Reading a minibinder's contacts on a strand-and-loop surface, one edit at a time

The surface the binder covers is a patch of strands and loops on the target, a DUF5666 domain-containing protein from Pseudomonas furukawaii. The patch is mixed: small and oily residues lie beside a serine, several arginines and an acid, so it offers places for greasy packing and for charge pairing. The binder is a minibinder of 79 residues. Both the structures and the effects on binding described here come from computer prediction, and none has been measured in a laboratory.

Target sequence: MALPSLSVVIVGCHRGALDASARASPSNYEGPITEVASGAASIRVMGQPVLVAVGARVPQDLRLGESVRVSGLRNAQGTVVASRIDRAPSLAQVSAIGAIVRTGELQGLSLSKPLLPSAEVLVRGSWNGRQLTVAETRTDPGLPFAG

Starting binder sequence: GPFRAEIYRGDLWVLDEKDEVISVLYAENGQRYEAVTVDFSKKPPRLELFGRNEKKRLRTLAKLENNKWEILSEEETPL

A model of the two together, with the target as the first chain:
């Protein structure tokens, strides 16, 4: 896990240039809900666990198969704890931000390409039910930490 | 117990001493929070949030008690 304590420290403070460029910062995940736990305290998005923080902004009645945008911090176990979940009914591509912890795997998310281990990357593409089919990868130094 | 208050992606995050998330307060009204200060002399502690949107600065006073957020006041000034 790349800089786990640093992920918490970046709250309210970005490294490098911020301001207007941070306006379009990608969410931790953008994609379909693949599991909804009873009581809606947690979901899975593209198979990845997402916890809902107390006080988070979450739509009512989230359902399997809906596309959402999840923003939050990654906890010590690598799970995203969301402060916001928004419906994304016209989402053109799925995406995820995180570390490639082993070849072809972004923190548990299987990728169609054998991307080598690295710190924070953004992958975009399509979801086929088991893995993200990678169409685009960004490793720019200016990528915001995903928590 | 003791906590830290941080701004991340425009929302307020409250963390315990082990960096576990206690709660969040998302920024409403199209604003982003930019800074927070905490007054620990109050019980429960009071949080002062400084935010803005395209037209206004907002100063929000809030508290977290029993896992519930209460907005005590919110003042606006033009940019």
């Amino acid at each position: 896990m790349a800089l786990p304590s640093l992920s918490v420290v970046i709250v309210g403070c970005h490294r490098g240039a911020l301001d207007a460029s941070a306006r379009a910062s990608p969410s931790n995940y953008e994609g379909p809900i693949t599991e909804v736990a009873s009581g809606a305290a947690s979901i899975r998005v593209m198979g990845q666990p997402v916890l809902v923080a107390v006080g988070a902004r979450v739509p009512q009645d989230l359902r399997l198969g809906e596309s959402v945008r999840v923003s939050g911090l990654r906890n010590a176990q690598g799970t995203v704890v969301a402060s916001r979940i928004d419906r994304a009914p016209s989402l053109a591509q799925v995406s995820a931000i995180g570390a490639i912890v082993r070849t072809g795997e972004l923190q548990g998310l299987s990728l169609s390409k054998p991307l080598l281990p690295s710190a924070e990357v953004l992958v975009r593409g399509s979801w086929n039910g088991r893995q993200l089919t990678v169409a685009e990868t960004r490793t720019d130094p200016g990528l915001p930490f995903a928590g | 117990g003791p906590f830290r208050a941080e701004i991340y992606r425009g929302d307020l995050w409250v963390l315990d001493e082990k960096d576990e998330v206690i709660s969040v307060l998302y920024a409403e009204n199209g604003q982003r929070y930019e800074a927070v200060t905490v007054d620990f002399s109050k019980k429960p502690p009071r949080l002062e949030l400084f935010g803005r949107n395209e037209k206004k600065r907002l100063r929000t006073l809030a508290k977290l008690e029993n896992n519930k957020w209460e907005i005590l006041s919110e003042e606006e000034t033009p940019l």

In the starting design, the binder's first two strands, its third strand and the loops beside them make the contacts. Y8 and W13 lie against the target's G72 and L73, and W13 also reaches V81 and S83. D11 hydrogen-bonds to the target's S83 and forms a salt bridge with its R84. The side chain of R9 hydrogen-bonds to the backbone of P26. On the third strand, S23 and V24 run along the target's A53 to A56 loop, where V24 pairs backbone to backbone with V54. V21 packs on V81, Y26 covers A56 and R57, and the backbone of A27 hydrogen-bonds to R84. Each variant below is compared with the best design so far, which at first is this one.

The first edit is W13I, on the binder's second strand. Upon W13I, the complex with the target is predicted to form less readily. W13 packs its broad aromatic ring on the target's G72, L73, V81 and S83, whereas with I13 the model finds no placement of the binder it can trust. Isoleucine is oily but smaller and has no ring, so it probably covers this patch less well. The starting design stays the best so far.

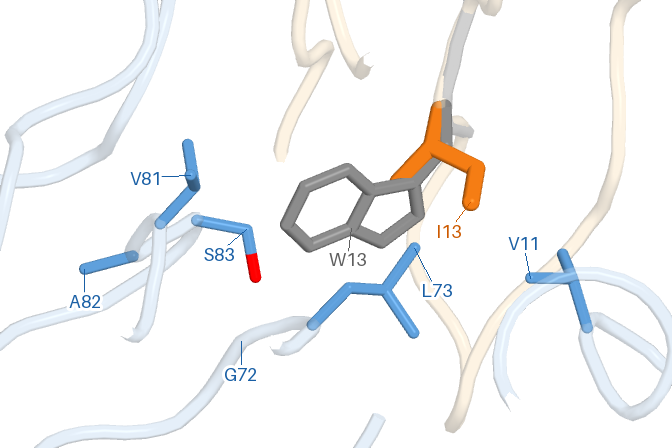
W13I on the binder, shown against the target's G72, L73, V81 and S83, with the old side chain in gray, the new one in orange and the target's residues in blue. Dashes in these pictures mark polar contacts in a single prediction; the text follows the consensus of the predictions, so the two can differ.

Next comes D11N, on the same strand. The D11N substitution reduces predicted affinity for the target. D11 hydrogen-bonds to the target's S83 and pairs its negative charge with the positive R84. Asparagine is nearly the same size but neutral, so the likely cost is the salt bridge. No dependable pose emerges for the variant, which is set aside.

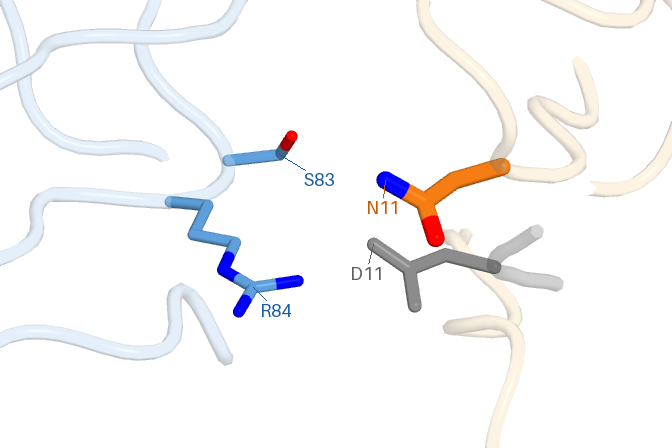
D11N on the binder, shown with the target's S83 and R84.

The third variant carries I22L, on the third strand. Should I22L be made, recognition of the target is expected to deteriorate. I22 comes only marginally near the target's V54, and the model gives no reliable arrangement for L22. The two side chains are equally oily and alike in size, so the contacts do not explain the drop. I22 is kept.

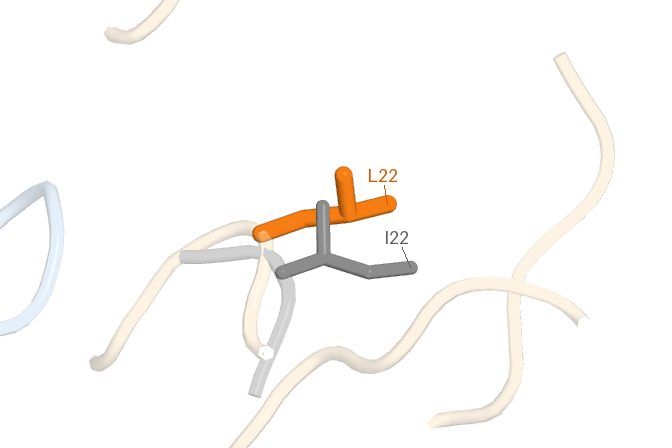
I22L on the binder, at a position with no target residue close enough to be drawn.

Y26E changes a loop residue at the edge of the interface. As a result of Y26E, predicted affinity toward the target is lost. Y26 lays its ring over the target's A56 and R57. Glutamate brings a negative charge near R57, which might sound attractive, but it gives up the aromatic surface, and that loss may matter more. The variant's pose is too uncertain to show what E26 would touch. Y26 remains in the best design so far.

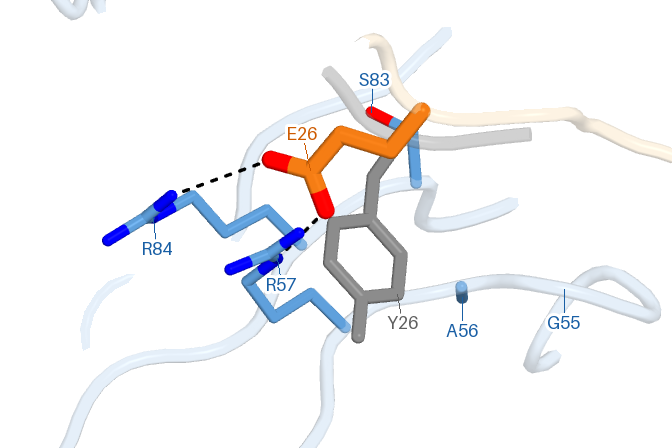
Y26E on the binder, shown near the target's A56, R57 and R84.

V24Y places a large aromatic residue in the middle of the third strand. Upon V24Y, the complex with the target is modelled to form less readily. V24 is a compact side chain that packs on the target's A53, G55, A56 and S83, while its backbone pairs with that of V54. Tyrosine is much bulkier, and a plausible reading is that this close-packed spot lacks room for it. The prediction does not commit to a binding mode, and V24 is retained.

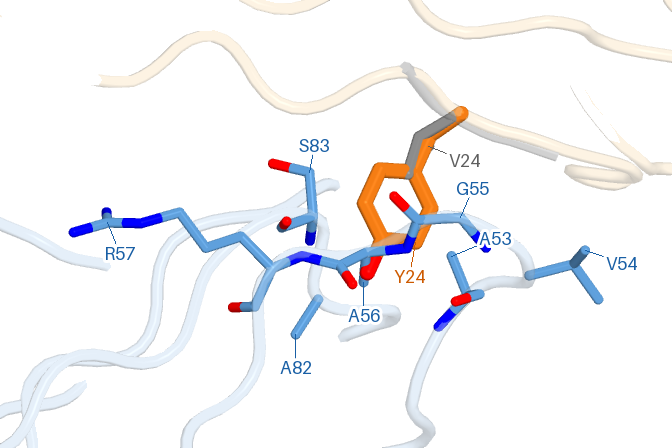
V24Y on the binder, shown against the target's A53, V54, G55, A56 and S83.

R9F alters the loop between the first two strands. The R9F substitution reduces computed affinity for the target. The side chain of R9 hydrogen-bonds to the backbone of the target's P26. Phenylalanine has neither the charge nor the polar group to make such a bond, which probably accounts for at least part of the loss. Where F9 would settle is unclear from the model, and the best design so far is unchanged.

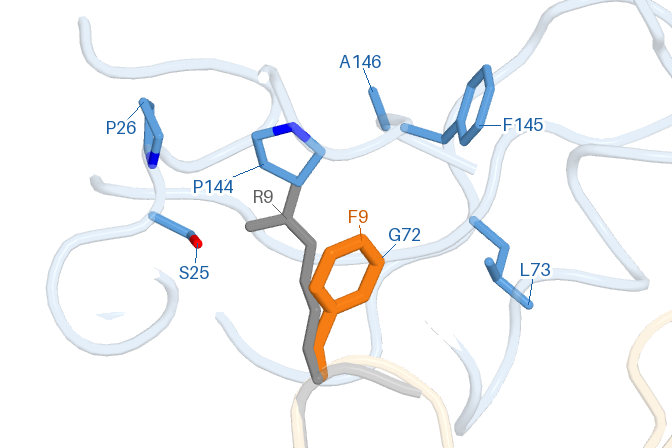
R9F on the binder, shown near the target's P26, L73, P144 and F145.

W13F returns to the second strand and exchanges one aromatic residue for another. Should W13F be made, recognition of the target is predicted to improve by a large margin. F13 still packs on the target's G72, L73 and S83, though it gives up W13's contact with V81. The binder also shifts: R9 trades its hydrogen bond to P26 for a salt bridge with the target's E120, and S23 no longer packs on V54. The smaller ring may suit the patch better, but the contacts cannot separate that from the new charge pair. W13F is carried forward, and this variant becomes the best design so far.

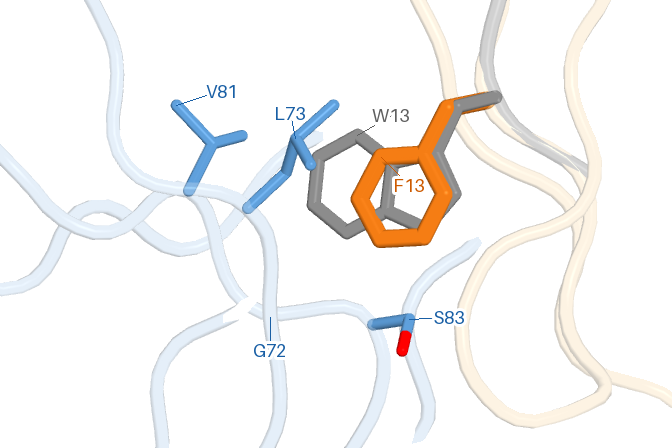
W13F on the binder, shown against the target's G72, L73, V81 and S83.

L64F is made on top of W13F, on the sixth strand, away from the interface. As a result of L64F, predicted affinity toward the target is gained, by a plain margin. Neither L64 nor F64 has a lasting contact with the target, although the binder's pose shifts. Any benefit must be indirect, and the contacts do not show how it arises. L64F is carried forward, so the best design so far now holds both edits.

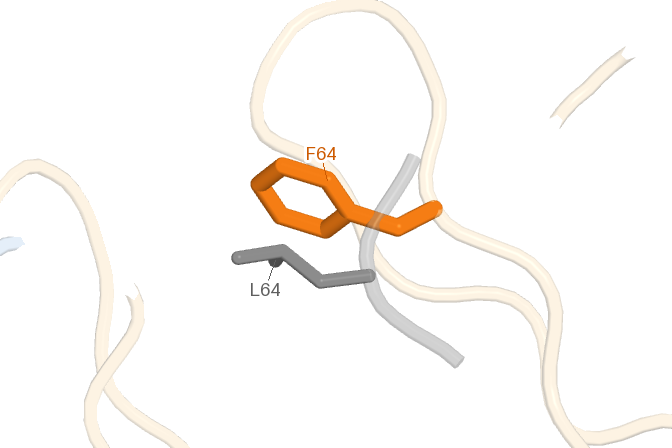
L64F on the binder, at a position with no target residue close enough to be drawn.

E6L swaps a charged residue for an oily one on the first strand. Upon E6L, the complex with the target is expected to form less readily. E6 has no steady contact with the target, while L6 packs on the target's I10. The pose moves, and the backbone of Y26 gains a hydrogen bond with that of G55. On paper the variant has more contacts than its parent, so they do not explain the result. They do show that an added contact is no guarantee of a better prediction. E6 stays.

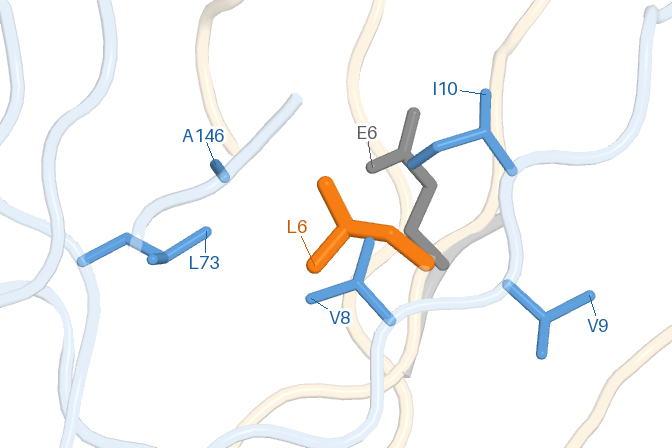
E6L on the binder, shown near the target's I10, L73 and A146.

Y8F removes a single hydroxyl group from the first strand. The Y8F substitution is neutral with respect to predicted affinity for the target. In the best design so far, Y8 packs on the target's P26 and L73, and F8 does the same after a shift in pose. The ring is common to both, so the hydroxyl appears to contribute little here. With nothing gained, Y8 is kept.

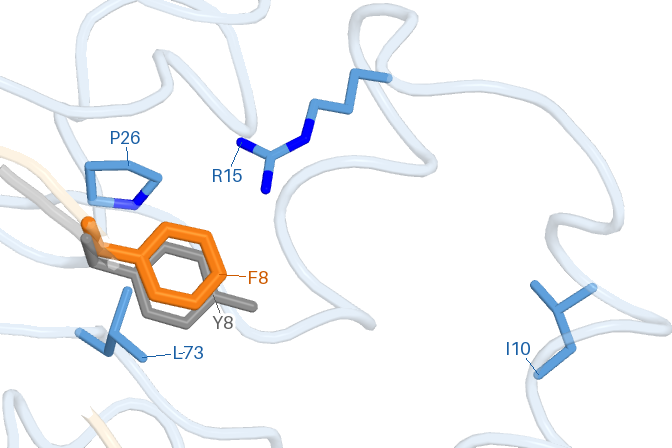
Y8F on the binder, shown against the target's P26 and L73.

E34L sits on the fourth strand. Should E34L be made, recognition of the target is predicted to continue unaltered. Neither side chain holds a steady contact with the target, which fits the lack of effect. The Y26 backbone again gains its hydrogen bond with the target's G55, as it does with E6L, yet no predicted benefit accompanies it in either variant. E34 is retained.

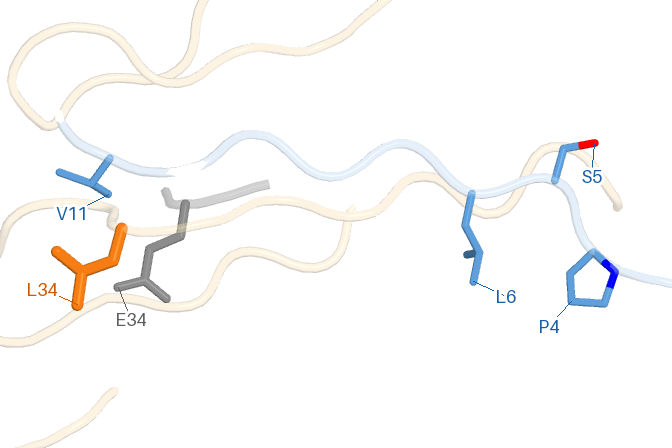
E34L on the binder, shown with the nearest target residues, P4, S5, L6 and V11.

F13M tests a flexible, oily side chain in place of the ring on the second strand. As a result of F13M, predicted affinity toward the target is lost, and heavily. F13 packs on the target's G72, L73 and S83; for M13 the model offers no arrangement worth reading in detail. Methionine is oily and fairly long but not aromatic, so the flat ring itself seems to matter. F13 remains.

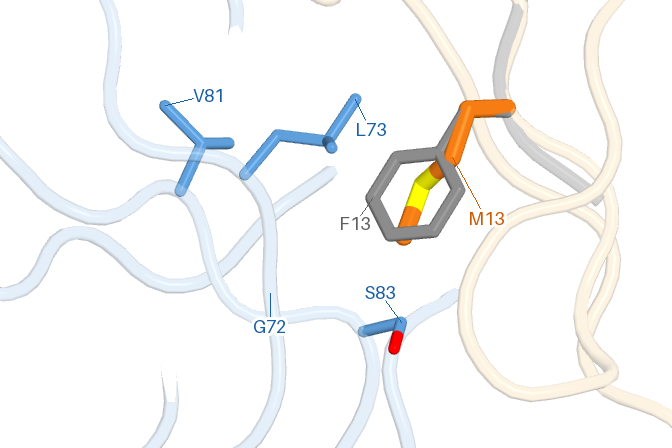
F13M on the binder, shown against the target's G72, L73, V81 and S83.

A35L enlarges a small residue on the fourth strand. Upon A35L, the complex with the target is predicted to form as readily as before. Neither A35 nor L35 keeps a steady contact with the target. The pose shifts and brings the binder's R4 close to the target's R23, two positive charges that should repel each other, but any cost does not show in the outcome. A35 stays in the best design so far.

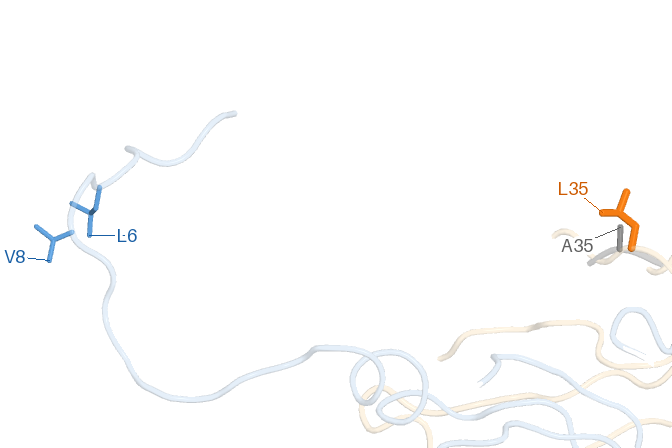
A35L on the binder, shown with the target's L6 and V8.

D11Y puts an aromatic residue where the second strand carries its acid. The D11Y substitution strongly reduces computed affinity for the target. D11 hydrogen-bonds to and packs on the target's S83, and forms a salt bridge with R84. Tyrosine is bulky and uncharged, so it cannot replace that salt bridge, a likely reason for the loss. The variant's binding mode is left unresolved, and D11 is kept.

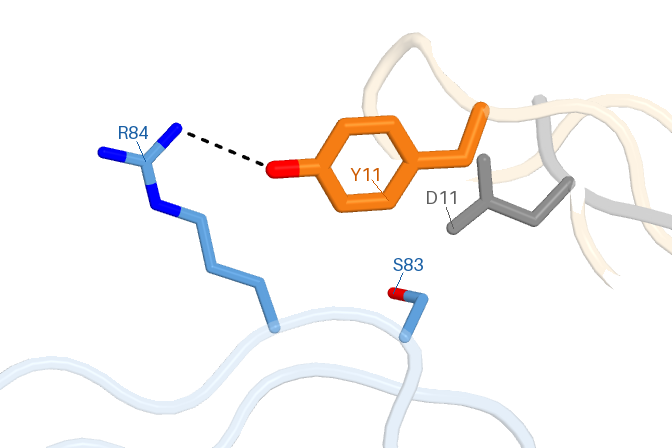
D11Y on the binder, shown with the target's S83 and R84.

D11E keeps the negative charge at that position but lengthens the side chain. Should D11E be made, recognition of the target is expected to deteriorate markedly. E11 still hydrogen-bonds to the target's S83 and packs on R84, but the salt bridge with R84 is gone. The pose shifts, and Y8 gains packing on P144. The extra length probably disturbs the pairing that the shorter acid allows, so charge alone does not appear to be enough. D11 remains.

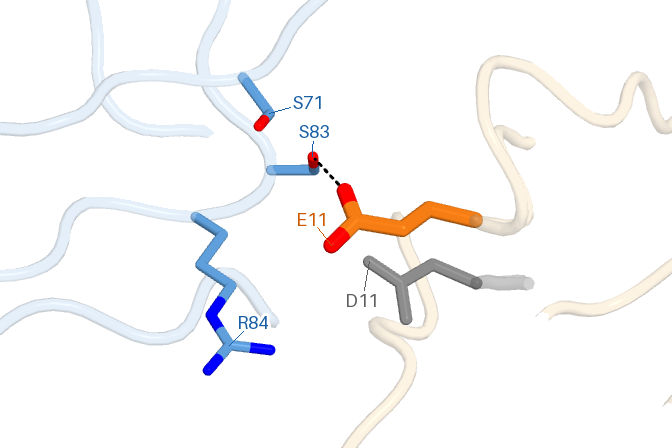
D11E on the binder, shown with the target's S71, S83 and R84.

F13L tries another oily residue without a ring on the second strand. As a result of F13L, predicted affinity toward the target is lost by a wide margin. F13's packing on the target's G72, L73 and S83 has no readable replacement, because the model does not place L13 with confidence. Leucine is as greasy as this patch could ask for, so the missing aromatic ring is the likelier fault. F13 is retained.

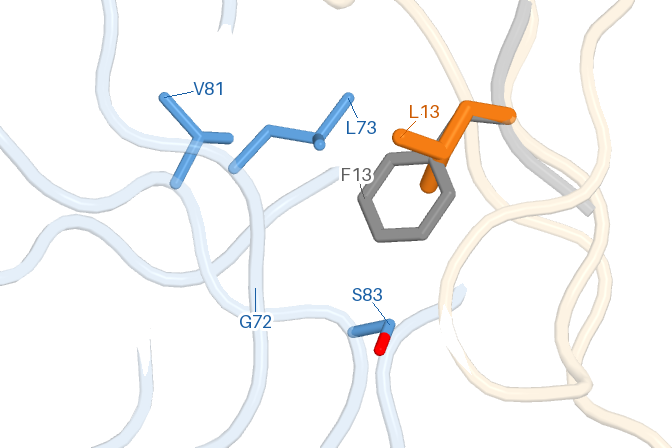
F13L on the binder, shown against the target's G72, L73, V81 and S83.

W69L changes the seventh strand, away from the target. Upon W69L, the complex with the target is predicted to form more readily, by a plain margin. Neither W69 nor L69 has a steady contact with the target. Elsewhere, D11 now also packs on the target's R84, and S23 packs on V54 again. These contacts may help, but how a distant edit brings them about is not visible. W69L is carried forward.

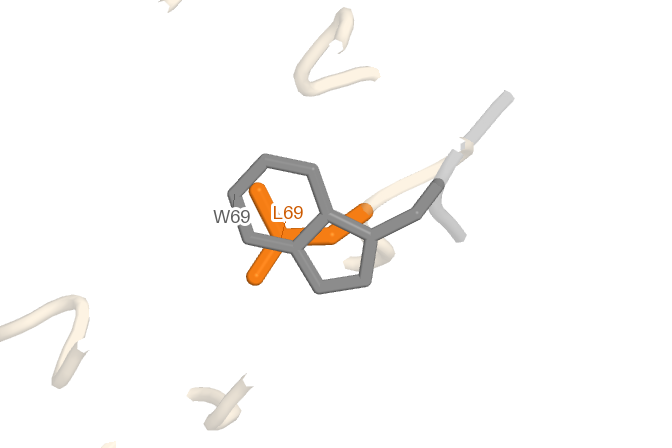
W69L on the binder, at a position with no target residue close enough to be drawn.

The overall best is therefore the starting design with W13F, L64F and W69L together, and it is predicted to bind far better than the start. Whether it truly binds is unknown.

Final binder sequence: GPFRAEIYRGDLFVLDEKDEVISVLYAENGQRYEAVTVDFSKKPPRLELFGRNEKKRLRTLAKFENNKLEILSEEETPL

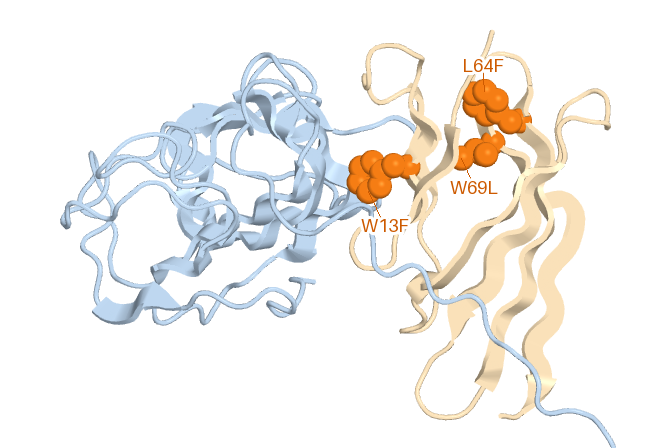
The whole final complex, with the target in pale blue, the binder in pale orange and the side chains that differ from the start, at positions 13, 64 and 69, as orange spheres.

What the predictions favor on this target begins with the binder's second strand. Position 13, over the target's G72, L73 and S83, calls for an aromatic ring: phenylalanine is preferred to tryptophan, and isoleucine, methionine and leucine all fare worse. Position 11, facing S83 and R84, calls for aspartate. Losing the charge, adding length or adding a bulky ring is predicted to weaken binding.

Around that core, position 8 needs a ring over P26 and L73, with or without a hydroxyl. Position 24 favors a compact oily residue against the A53 to A56 loop, since tyrosine there fares worse. Position 26 favors tyrosine over glutamate beside A56 and R57. Position 9 favors arginine over phenylalanine, a comparison made only in the starting design; in the final one, R9 hydrogen-bonds to N28 and pairs with E120. V21 and S23 also touch the target, on V81 and V54, but neither was varied.

The things to avoid are ringless side chains at position 13, any of the tried replacements for D11, and bulk at position 24. Away from the contacts, L64F and W69L are each predicted to help, while E34L and A35L make no difference, so distant positions are worth testing but hard to reason about. One doubt remains in the final model: the binder's R32 packs on the target's R84 and F145, which puts two positive charges close together. No variant tests whether another residue would do better there.